# Shaping a minibinder for a ferredoxin domain

The surface this binder covers is a stretch of beta sheet with its neighboring loops, greasy in the middle and bordered on one side by positively charged side chains. It belongs to a (2Fe-2S) ferredoxin domain-containing protein from Xylophilus. Every structure and every effect on binding described here comes from computer prediction, with no laboratory measurement behind it.

Target sequence: MKNESPRELPFRLDAMVLVCKACGKRSSGPKKFKPKHLAQEFKSEGREARMKTRVVLTSCMGLCPKNAAAVAAIGPDGHPAQFAIESLDQVPQALAAAAPGRS

Starting binder, 70 residues: PSEEELKTYINVASILYRIIVDYERYRLAGGKIPNPEKLSFEFDEDDDEEETIREIYEYFRRIMRKILNA

Modelled complex:
Amino acid sequence: MKNESPRELPFRLDAMVLVCKACGKRSSGPKKFKPKHLAQEFKSEGREARMKTRVVLTSCMGLCPKNAAAVAAIGPDGHPAQFAIESLDQVPQALAAAAPGRS
Amino acid sequence: PSEEELKTYINVASILYRIIVDYERYRLAGGKIPNPEKLSFEFDEDDDEEETIREIYEYFRRIMRKILNA
Repeated sequence: MKNESPRELPFRLDAMVLVCKACGKRSSGPKKFKPKHLAQEFKSEGREARMKTRVVLTSCMGLCPKNAAAVAAIGPDGHPAQFAIESLDQVPQALAAAAPGRS
Repeated sequence: PSEEELKTYINVASILYRIIVDYERYRLAGGKIPNPEKLSFEFDEDDDEEETIREIYEYFRRIMRKILNA
């Protein structure tokens, strides 16, 4: 009798990505992209990786990275991670880190 | 979890909570918010709004469980 809890129905989202929209308004914010472009890049990368990815722009996250946008990513088990994204080419690694073992 | 992991859990949970609260106010106002730039969220226009808020609620639940079980 190893299973004492009911089986949960599968949650079909591979990642939720929260992108700080307030970072685009800071003078020390990202120089290479706007928050909406970053959100679009996360969505596009999720599609390329065949991940069901939900991207939401959110207000200030309490982080103030220099020349970067704050991003939080949450994997399917609910484990969150936070990143400072300096350029759009960092998006694939950030998304992969959010959902490790995804194949 | 480490102290830094717990801080991250709490911070991300608070962000999700703000979105949930702002969404409820937005819905109760019939979508008529005087300054929509002040909302703590913007959903992708291609995404289903109700599905997205349900996903936010579920992740909020899961993170809160990790905090409470710490």

The binder meets the target with two helices and the long loop between them. Each candidate is built on the best binder so far, the working design, and compared with it. Replaced residues always belong to the binder, and the residues they touch belong to the target.

## E24→I and Y59→F

E24, in helix 1, has no lasting target contact. Y59, in helix 2, lies against target F11, L13, M16, I74, G75, P76 and G78, and hydrogen-bonds to the G75 backbone. Is this candidate predicted to be stronger or weaker?

Result: Neither; it seems equivalent, and the working design stays. I24 makes no steady contact either. F59 loses the hydrogen bond and P76 but keeps the rest, suggesting that the hydroxyl is dispensable.

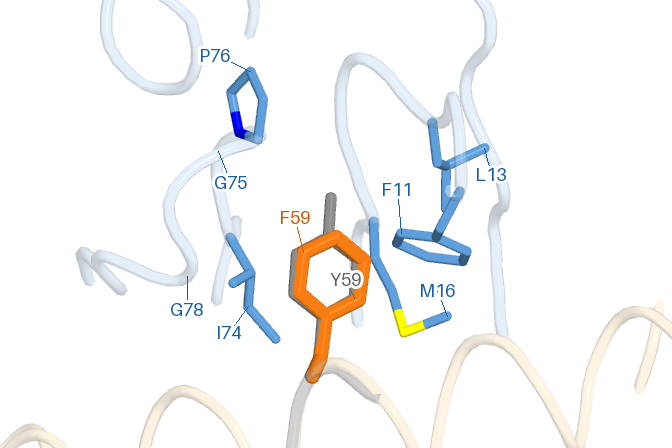
Y59→F beside target F11, M16 and I74, with the old side chain gray, the new one orange and target residues blue. Dashes in these pictures mark polar contacts in a single prediction; only those that persist from model to model count as bonds in the text.

## D46→E and Y59→M

Loop residue D46 has no stable partner, while Y59 covers the greasy patch around target M16. Is the candidate worse in predicted binding?

Result: No, it is better, and both replacements carry forward. E46 only grazes target K43, and M59 touches just L13, M16 and I74. Flexible methionine may fit this patch more comfortably than a ring, though the two replacements share the credit.

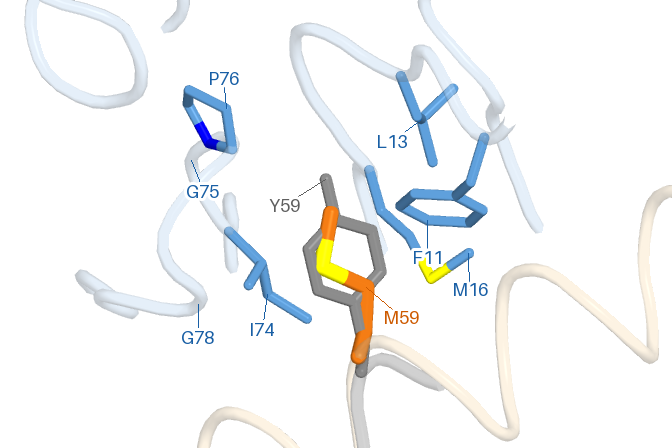
Y59→M among target L13, M16 and I74.

## Y9→V and I56→Y

Y9, in helix 1, hydrogen-bonds to target H79 and leans on H79 and P80. I56, in helix 2, rests on M16. If built, would this candidate be expected to beat the working design?

Result: Probably not; it falls far short. V9 keeps only P80, and Y56 touches M16 and V56. Binder L16 loses target L18 and I74, so the bulky tyrosine may disturb the central packing.

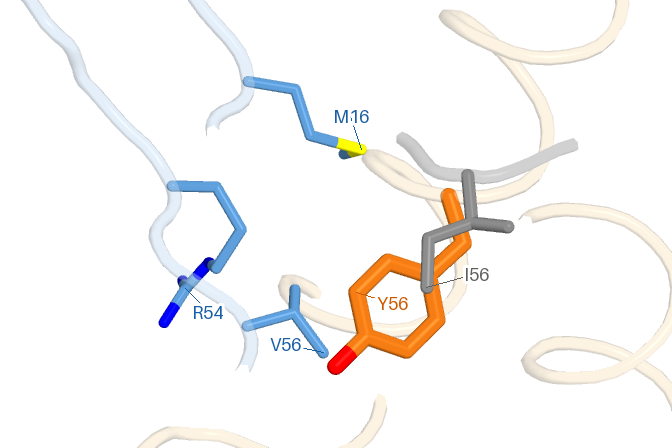
I56→Y near target M16, R54 and V56.

## Y9→R, I63→V and K66→R

Y9 again starts against target H79 and P80. In helix 2, I63 touches I74, G78 and P80, while K66 lies along D77, G78 and H79 and forms a salt bridge with D77. Does predicted binding go up, go down or stay flat?

Result: Up, and all three join the working design. R9 keeps only P80, and V63 only G78. R66 trades the salt bridge for a hydrogen bond to the D77 backbone, which may steady that loop. With so much contact lost, the gain has no clear explanation.

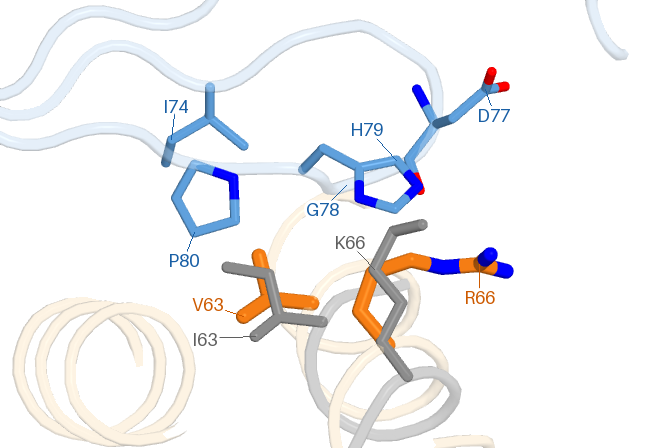
K66→R and I63→V beside target I74, D77, G78, H79 and P80.

## F41→I and E42→Q

In the loop, F41 brushes target K21 and V56 through T58. E42 forms a salt bridge with K36 and lies against L57, pairing with it backbone to backbone. Are these replacements tolerated without loss of predicted affinity?

Result: No, affinity is predicted to drop. Neutral Q42 keeps L57 but loses the bridge. I41 settles on target V56 while binder F43 leaves it. Either the lost charge or the repacking could be responsible.

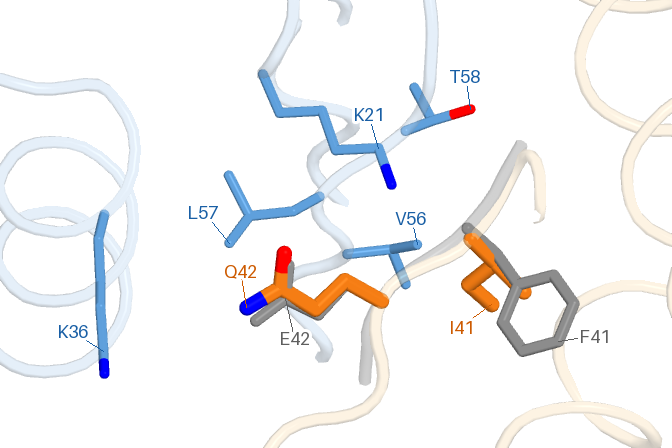
E42→Q and F41→I near target K36, V56 and L57.

## E37→D and E42→F

Loop residue E37 only skims target K21, while E42 holds K36 and L57. Should we expect a stronger or a weaker binder?

Result: Weaker, it seems. D37 still skims K21, and F42 keeps L57 without engaging K36. A rigid, uncharged ring may be a poor partner for that lysine.

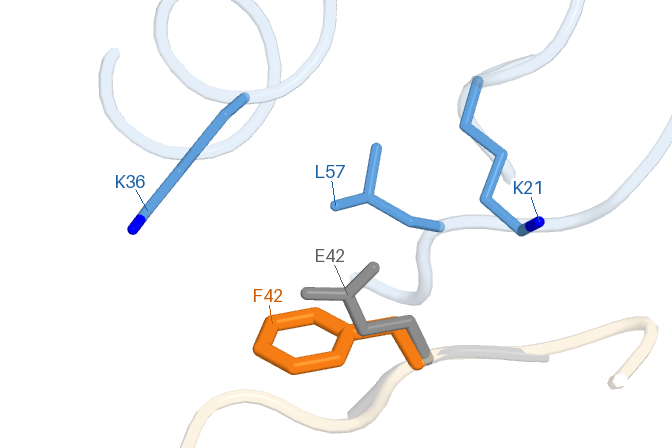
E42→F near target K21, K36 and L57.

## F41→R and E58→N

F41 lightly touches target K21 and the V56 strand, and E58, in helix 2, rests on F11. Is modelled binding worse than the working design's?

Result: Yes, worse. R41 makes the same faint contacts, and the shorter N58 loses F11. That lost packing may matter, as may a new positive charge near target K21.

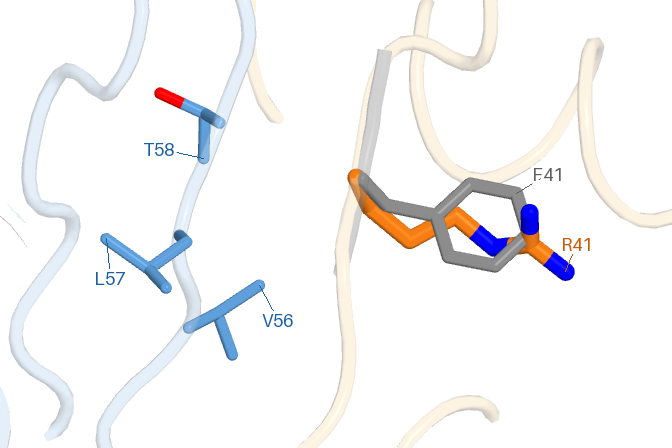
F41→R beside target V56, L57 and T58.

## T8→N, F43→Y and E55→N

T8, in helix 1, sits against target P80, A81 and Q82, and loop residue F43 against V56. E55, in helix 2, touches F11 and L13 and forms a salt bridge with R54. Would this candidate be predicted to outdo the working design?

Result: Probably not; it falls short. N8 has only a hydrogen bond to Q82, and Y43 leaves V56, barely reaching V55. N55 keeps its packing but holds R54 by a neutral hydrogen bond. All three sites give something up, so none can be singled out.

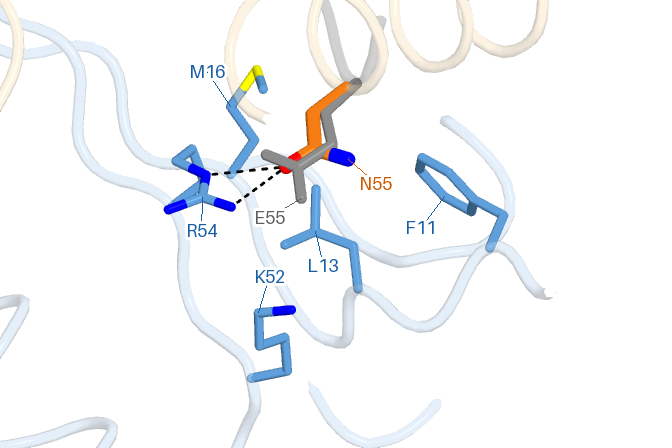
E55→N near target F11, L13 and R54.

## S14→R and I33→V

Neither S14, in helix 1, nor I33, in the loop, touches the target steadily. Is predicted binding up, down or flat?

Result: Up, and both are kept. V33 stays clear of the target, while R14 hydrogen-bonds to the M61 backbone. Arginine is long enough to reach a carbonyl that serine cannot, a plausible though unisolated source of the gain.

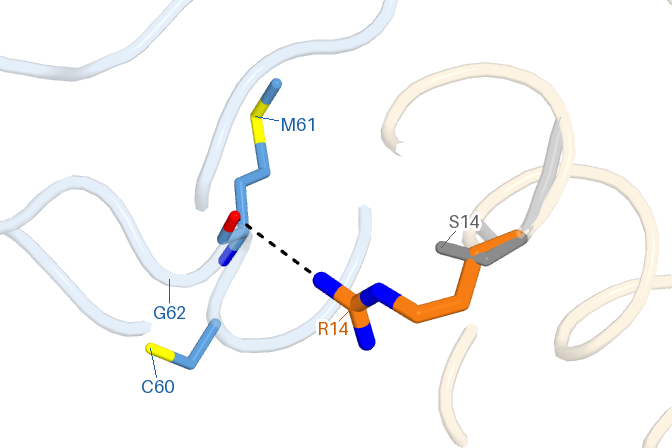
S14→R beside target C60, M61 and G62.

## D44→T and R62→S

Loop residue D44 hydrogen-bonds to target Q40 and lies against K43 in a salt bridge. R62, in helix 2, rests on F11 and hydrogen-bonds to the P76 backbone. Does predicted affinity survive these replacements?

Result: No, the model has it falling. T44 hydrogen-bonds to K43, and binder E46 takes over the salt bridge. S62 merely grazes D77 and G78. With the bridge replaced, the lost reach of arginine looks the likelier cost.

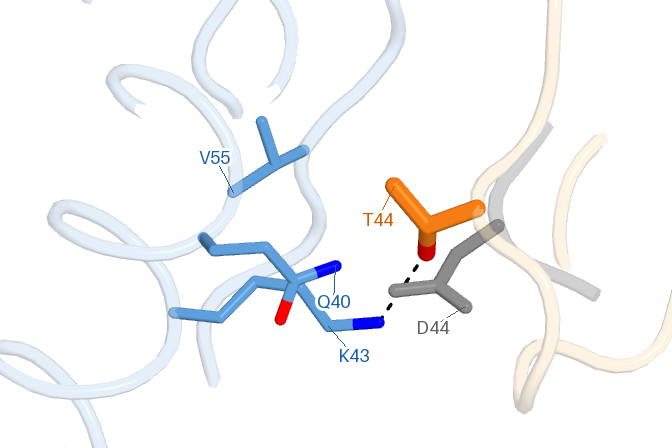
D44→T near target Q40 and K43.

## D47→W and M59→L

Loop residue D47 forms salt bridges with target K43 and R54. M59 now nestles against F11, M16 and I74. Is the prediction stronger or weaker?

Result: Much weaker, it seems. L59 keeps the same partners, but W47 loses both bridges and lies on target V56, which binder F43 vacates. Removing an acid between two positive charges is the more probable cause.

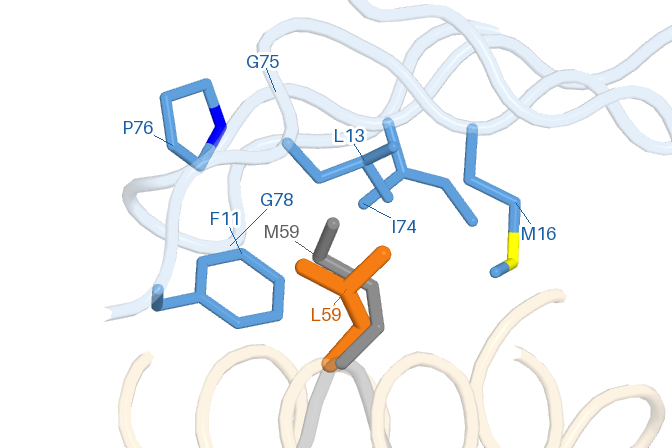
M59→L among target F11, M16 and I74.

## I19→K and R62→Y

I19, in helix 1, lightly touches target L18, V56 and T58, while R62 holds F11 and P76. Does the candidate fare worse in predicted binding?

Result: Yes, far worse. K19 hydrogen-bonds to S59 and the C60 backbone, but binder N11 and R14 lose their bonds to target M61. Y62 finds no steady partner. New hydrogen bonds apparently cannot repay those losses, and lysine may sit badly in the greasy spot I19 occupied.

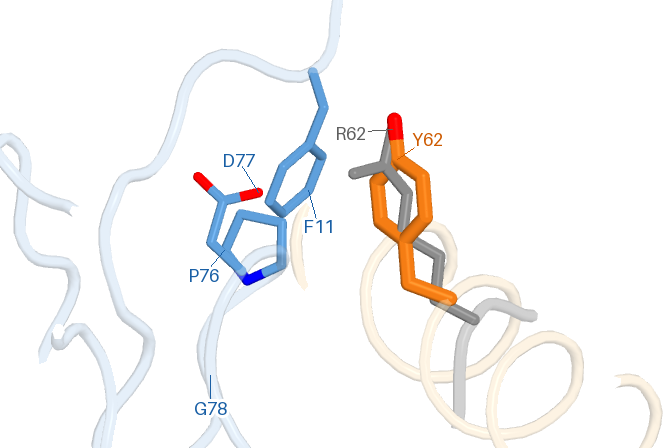
R62→Y near target F11, P76, D77 and G78.

## R18→N, E55→I and R62→T

R18, in helix 1, hydrogen-bonds to target T58, S59 and the backbone of S59 and C60. E55 touches F11 and L13 and now bridges to both K52 and R54. R62 holds F11 and P76. Would the candidate be expected to beat the working design?

Result: Probably not; it trails by a wide margin. N18 loses its hold, and T62 only skims the P76 loop. I55 adds M16 but gives up both bridges. Extra greasy contact seems a poor exchange for three polar anchors.

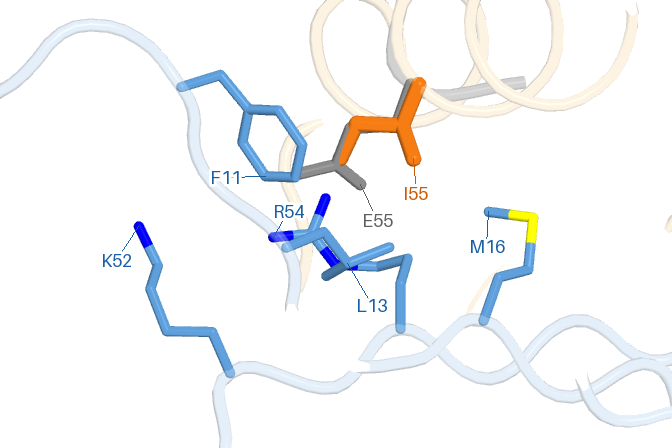
E55→I among target F11, L13, M16, K52 and R54.

## D47→R, E58→S and V63→S

D47 pairs with target K43 and R54, E58 rests on F11, and V63 touches G78. Up, down or flat for predicted binding?

Result: Sharply down. The model cannot place this binder with confidence, so its contacts are unknown. Repulsion between R47 and the two positive target residues is a reasonable guess, and the serines may also weaken helix 2.

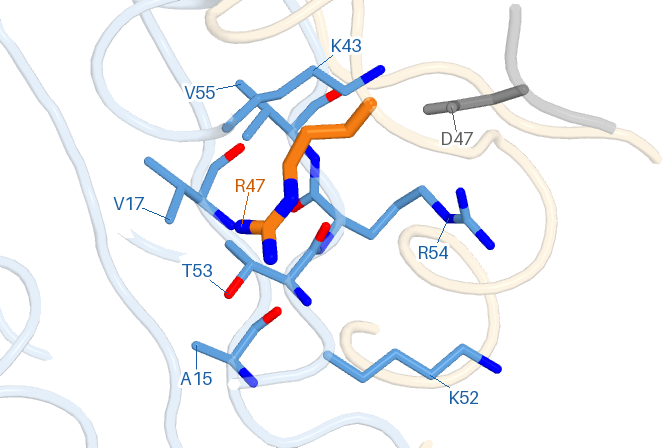
D47→R near target K43, K52 and R54, with the candidate laid onto the earlier design's pose.

## E42→M and D44→N

E42 bridges to target K36 and pairs with L57, while D44 holds Q40 and K43. Are both replacements tolerated in the prediction?

Result: Yes, predicted affinity is about unchanged, and the working design stays. M42 keeps L57 and lies along K36, while N44 has no lasting contact. Neither salt bridge appears essential, perhaps because methionine can pack against the lysine's hydrocarbon stem.

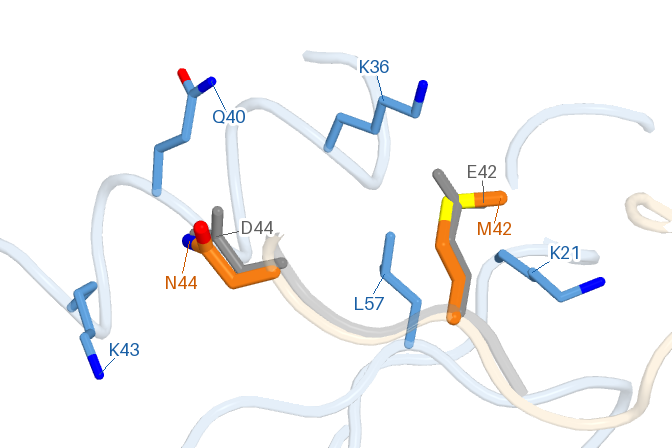
E42→M and D44→N near target K36, Q40, K43 and L57.

## I15→M, R18→F and R62→G

I15, in helix 1, fits against target L18, T58 and M61. R18 bonds to T58 through C60, and R62 holds F11 and P76. Do we expect stronger or weaker binding?

Result: Weaker, it seems. M15 keeps only M61, F18 has no steady partner, and G62 scarcely touches D77 and G78. Neither phenylalanine nor glycine has a side chain that donates hydrogen bonds, which probably contributes.

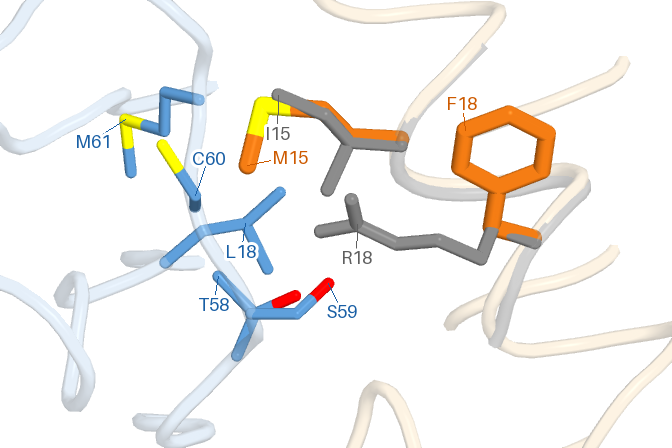
I15→M and R18→F beside target L18, T58, S59, C60 and M61.

## E42→A, F43→T and R66→A

E42 engages target K36 and L57, and F43 covers V56. R66 bonds to the D77 backbone and lies along G78 and H79. Is computed binding worse?

Result: Yes, worse. A42 keeps L57 but loses K36, T43 loses V56, and A66 only brushes its former partners. These small side chains likely leave too much of the surface uncovered.

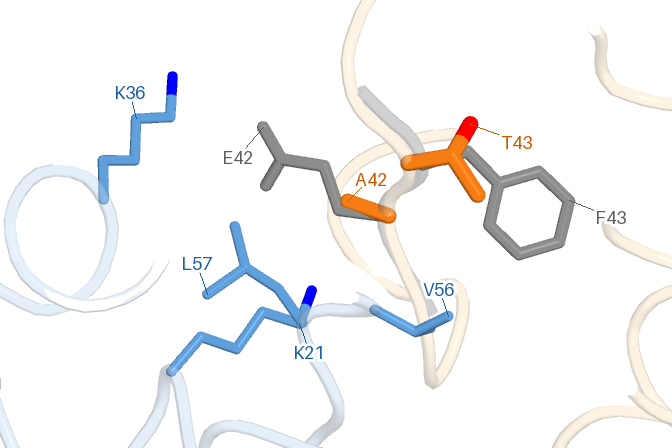
E42→A and F43→T near target K36, V56 and L57.

## R14→S and L39→N

R14 bonds to the target M61 backbone, and loop residue L39 uses its own backbone to bond to K21. Would this candidate be predicted to come out ahead?

Result: Probably not; it falls behind. N39 keeps the K21 bond, but S14 loses M61, and binder R18 loses part of its hold on target T58 and S59. This fits a useful role for R14, although N39 may also contribute.

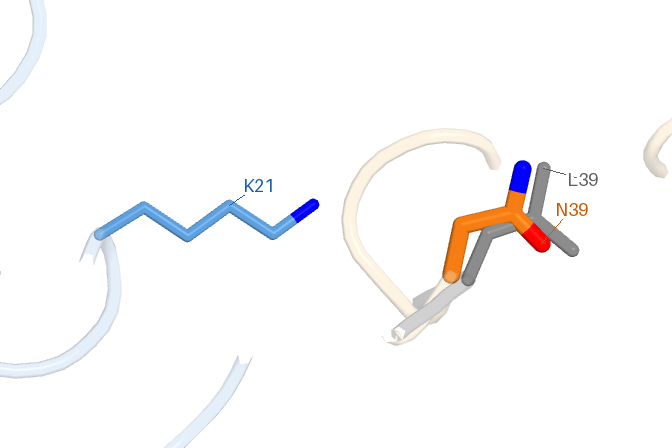
L39→N beside target K21.

## V12→K, R18→A and E37→A

V12, in helix 1, sits against target I74, P80 and Q82. R18 bonds to T58 through C60, and E37 skims K21. Does predicted binding rise, fall or hold?

Result: It falls steeply. K12 loses I74, neither alanine has a steady contact, and binder T8 and N11 also lose contacts around target P80 to Q82. A charge on a greasy site, together with the missing arginine, probably loosens helix 1.

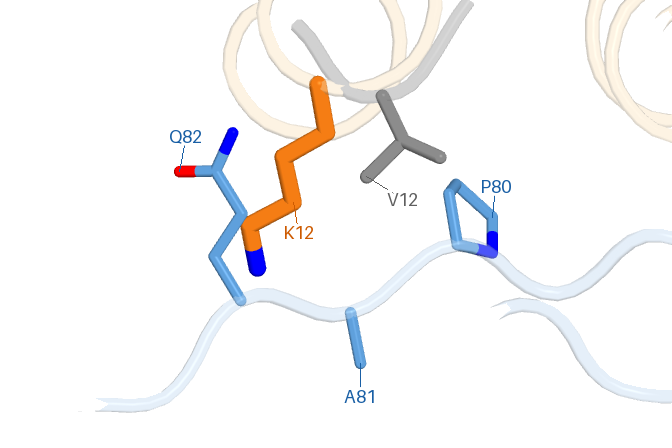
V12→K beside target P80, A81 and Q82, with the old binder laid onto the new pose.

## The final design

The best design overall is the one completed by S14→R and I33→V, which also carries Y9→R, D46→E, Y59→M, I63→V and K66→R. It is predicted to bind far better than the starting binder, with a confidently modelled interface.

Final sequence: PSEEELKTRINVARILYRIIVDYERYRLAGGKVPNPEKLSFEFDEEDDEEETIREIYEMFRRVMRRILNA

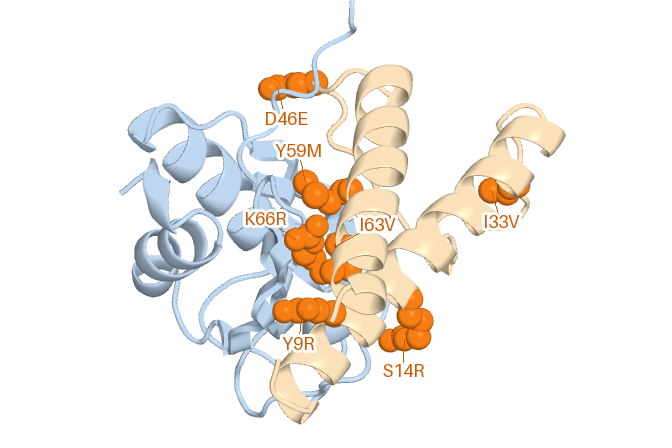
The final complex, with the target pale blue, the binder pale orange and side chains that differ from the start as orange spheres.

## What this target wants

The predictions favor a hydrophobic center, with binder V12, I15, L16, F43, I56 and M59 covering target M16, L18, V56, M61, I74 and P80. The binder loop pairs its backbone with the target at positions 40 and 42, and position 42 does best with a long, flexible glutamate or methionine beside target K36.

Around that center, they favor arginines at binder positions 14, 18, 62 and 66, which reach the backbone of the target's S59 to M61 and P76 to D77 loops. They also favor acids at 47 and 55, facing target K43, K52 and R54, while the acid at 44 appears less important.

Candidates fare poorly in the predictions when they replace those arginines, remove the acid at 47 or 55, put lysine at 12 or 19, or put tyrosine at 56. Since replacements always come in groups here, each of these preferences remains an inference.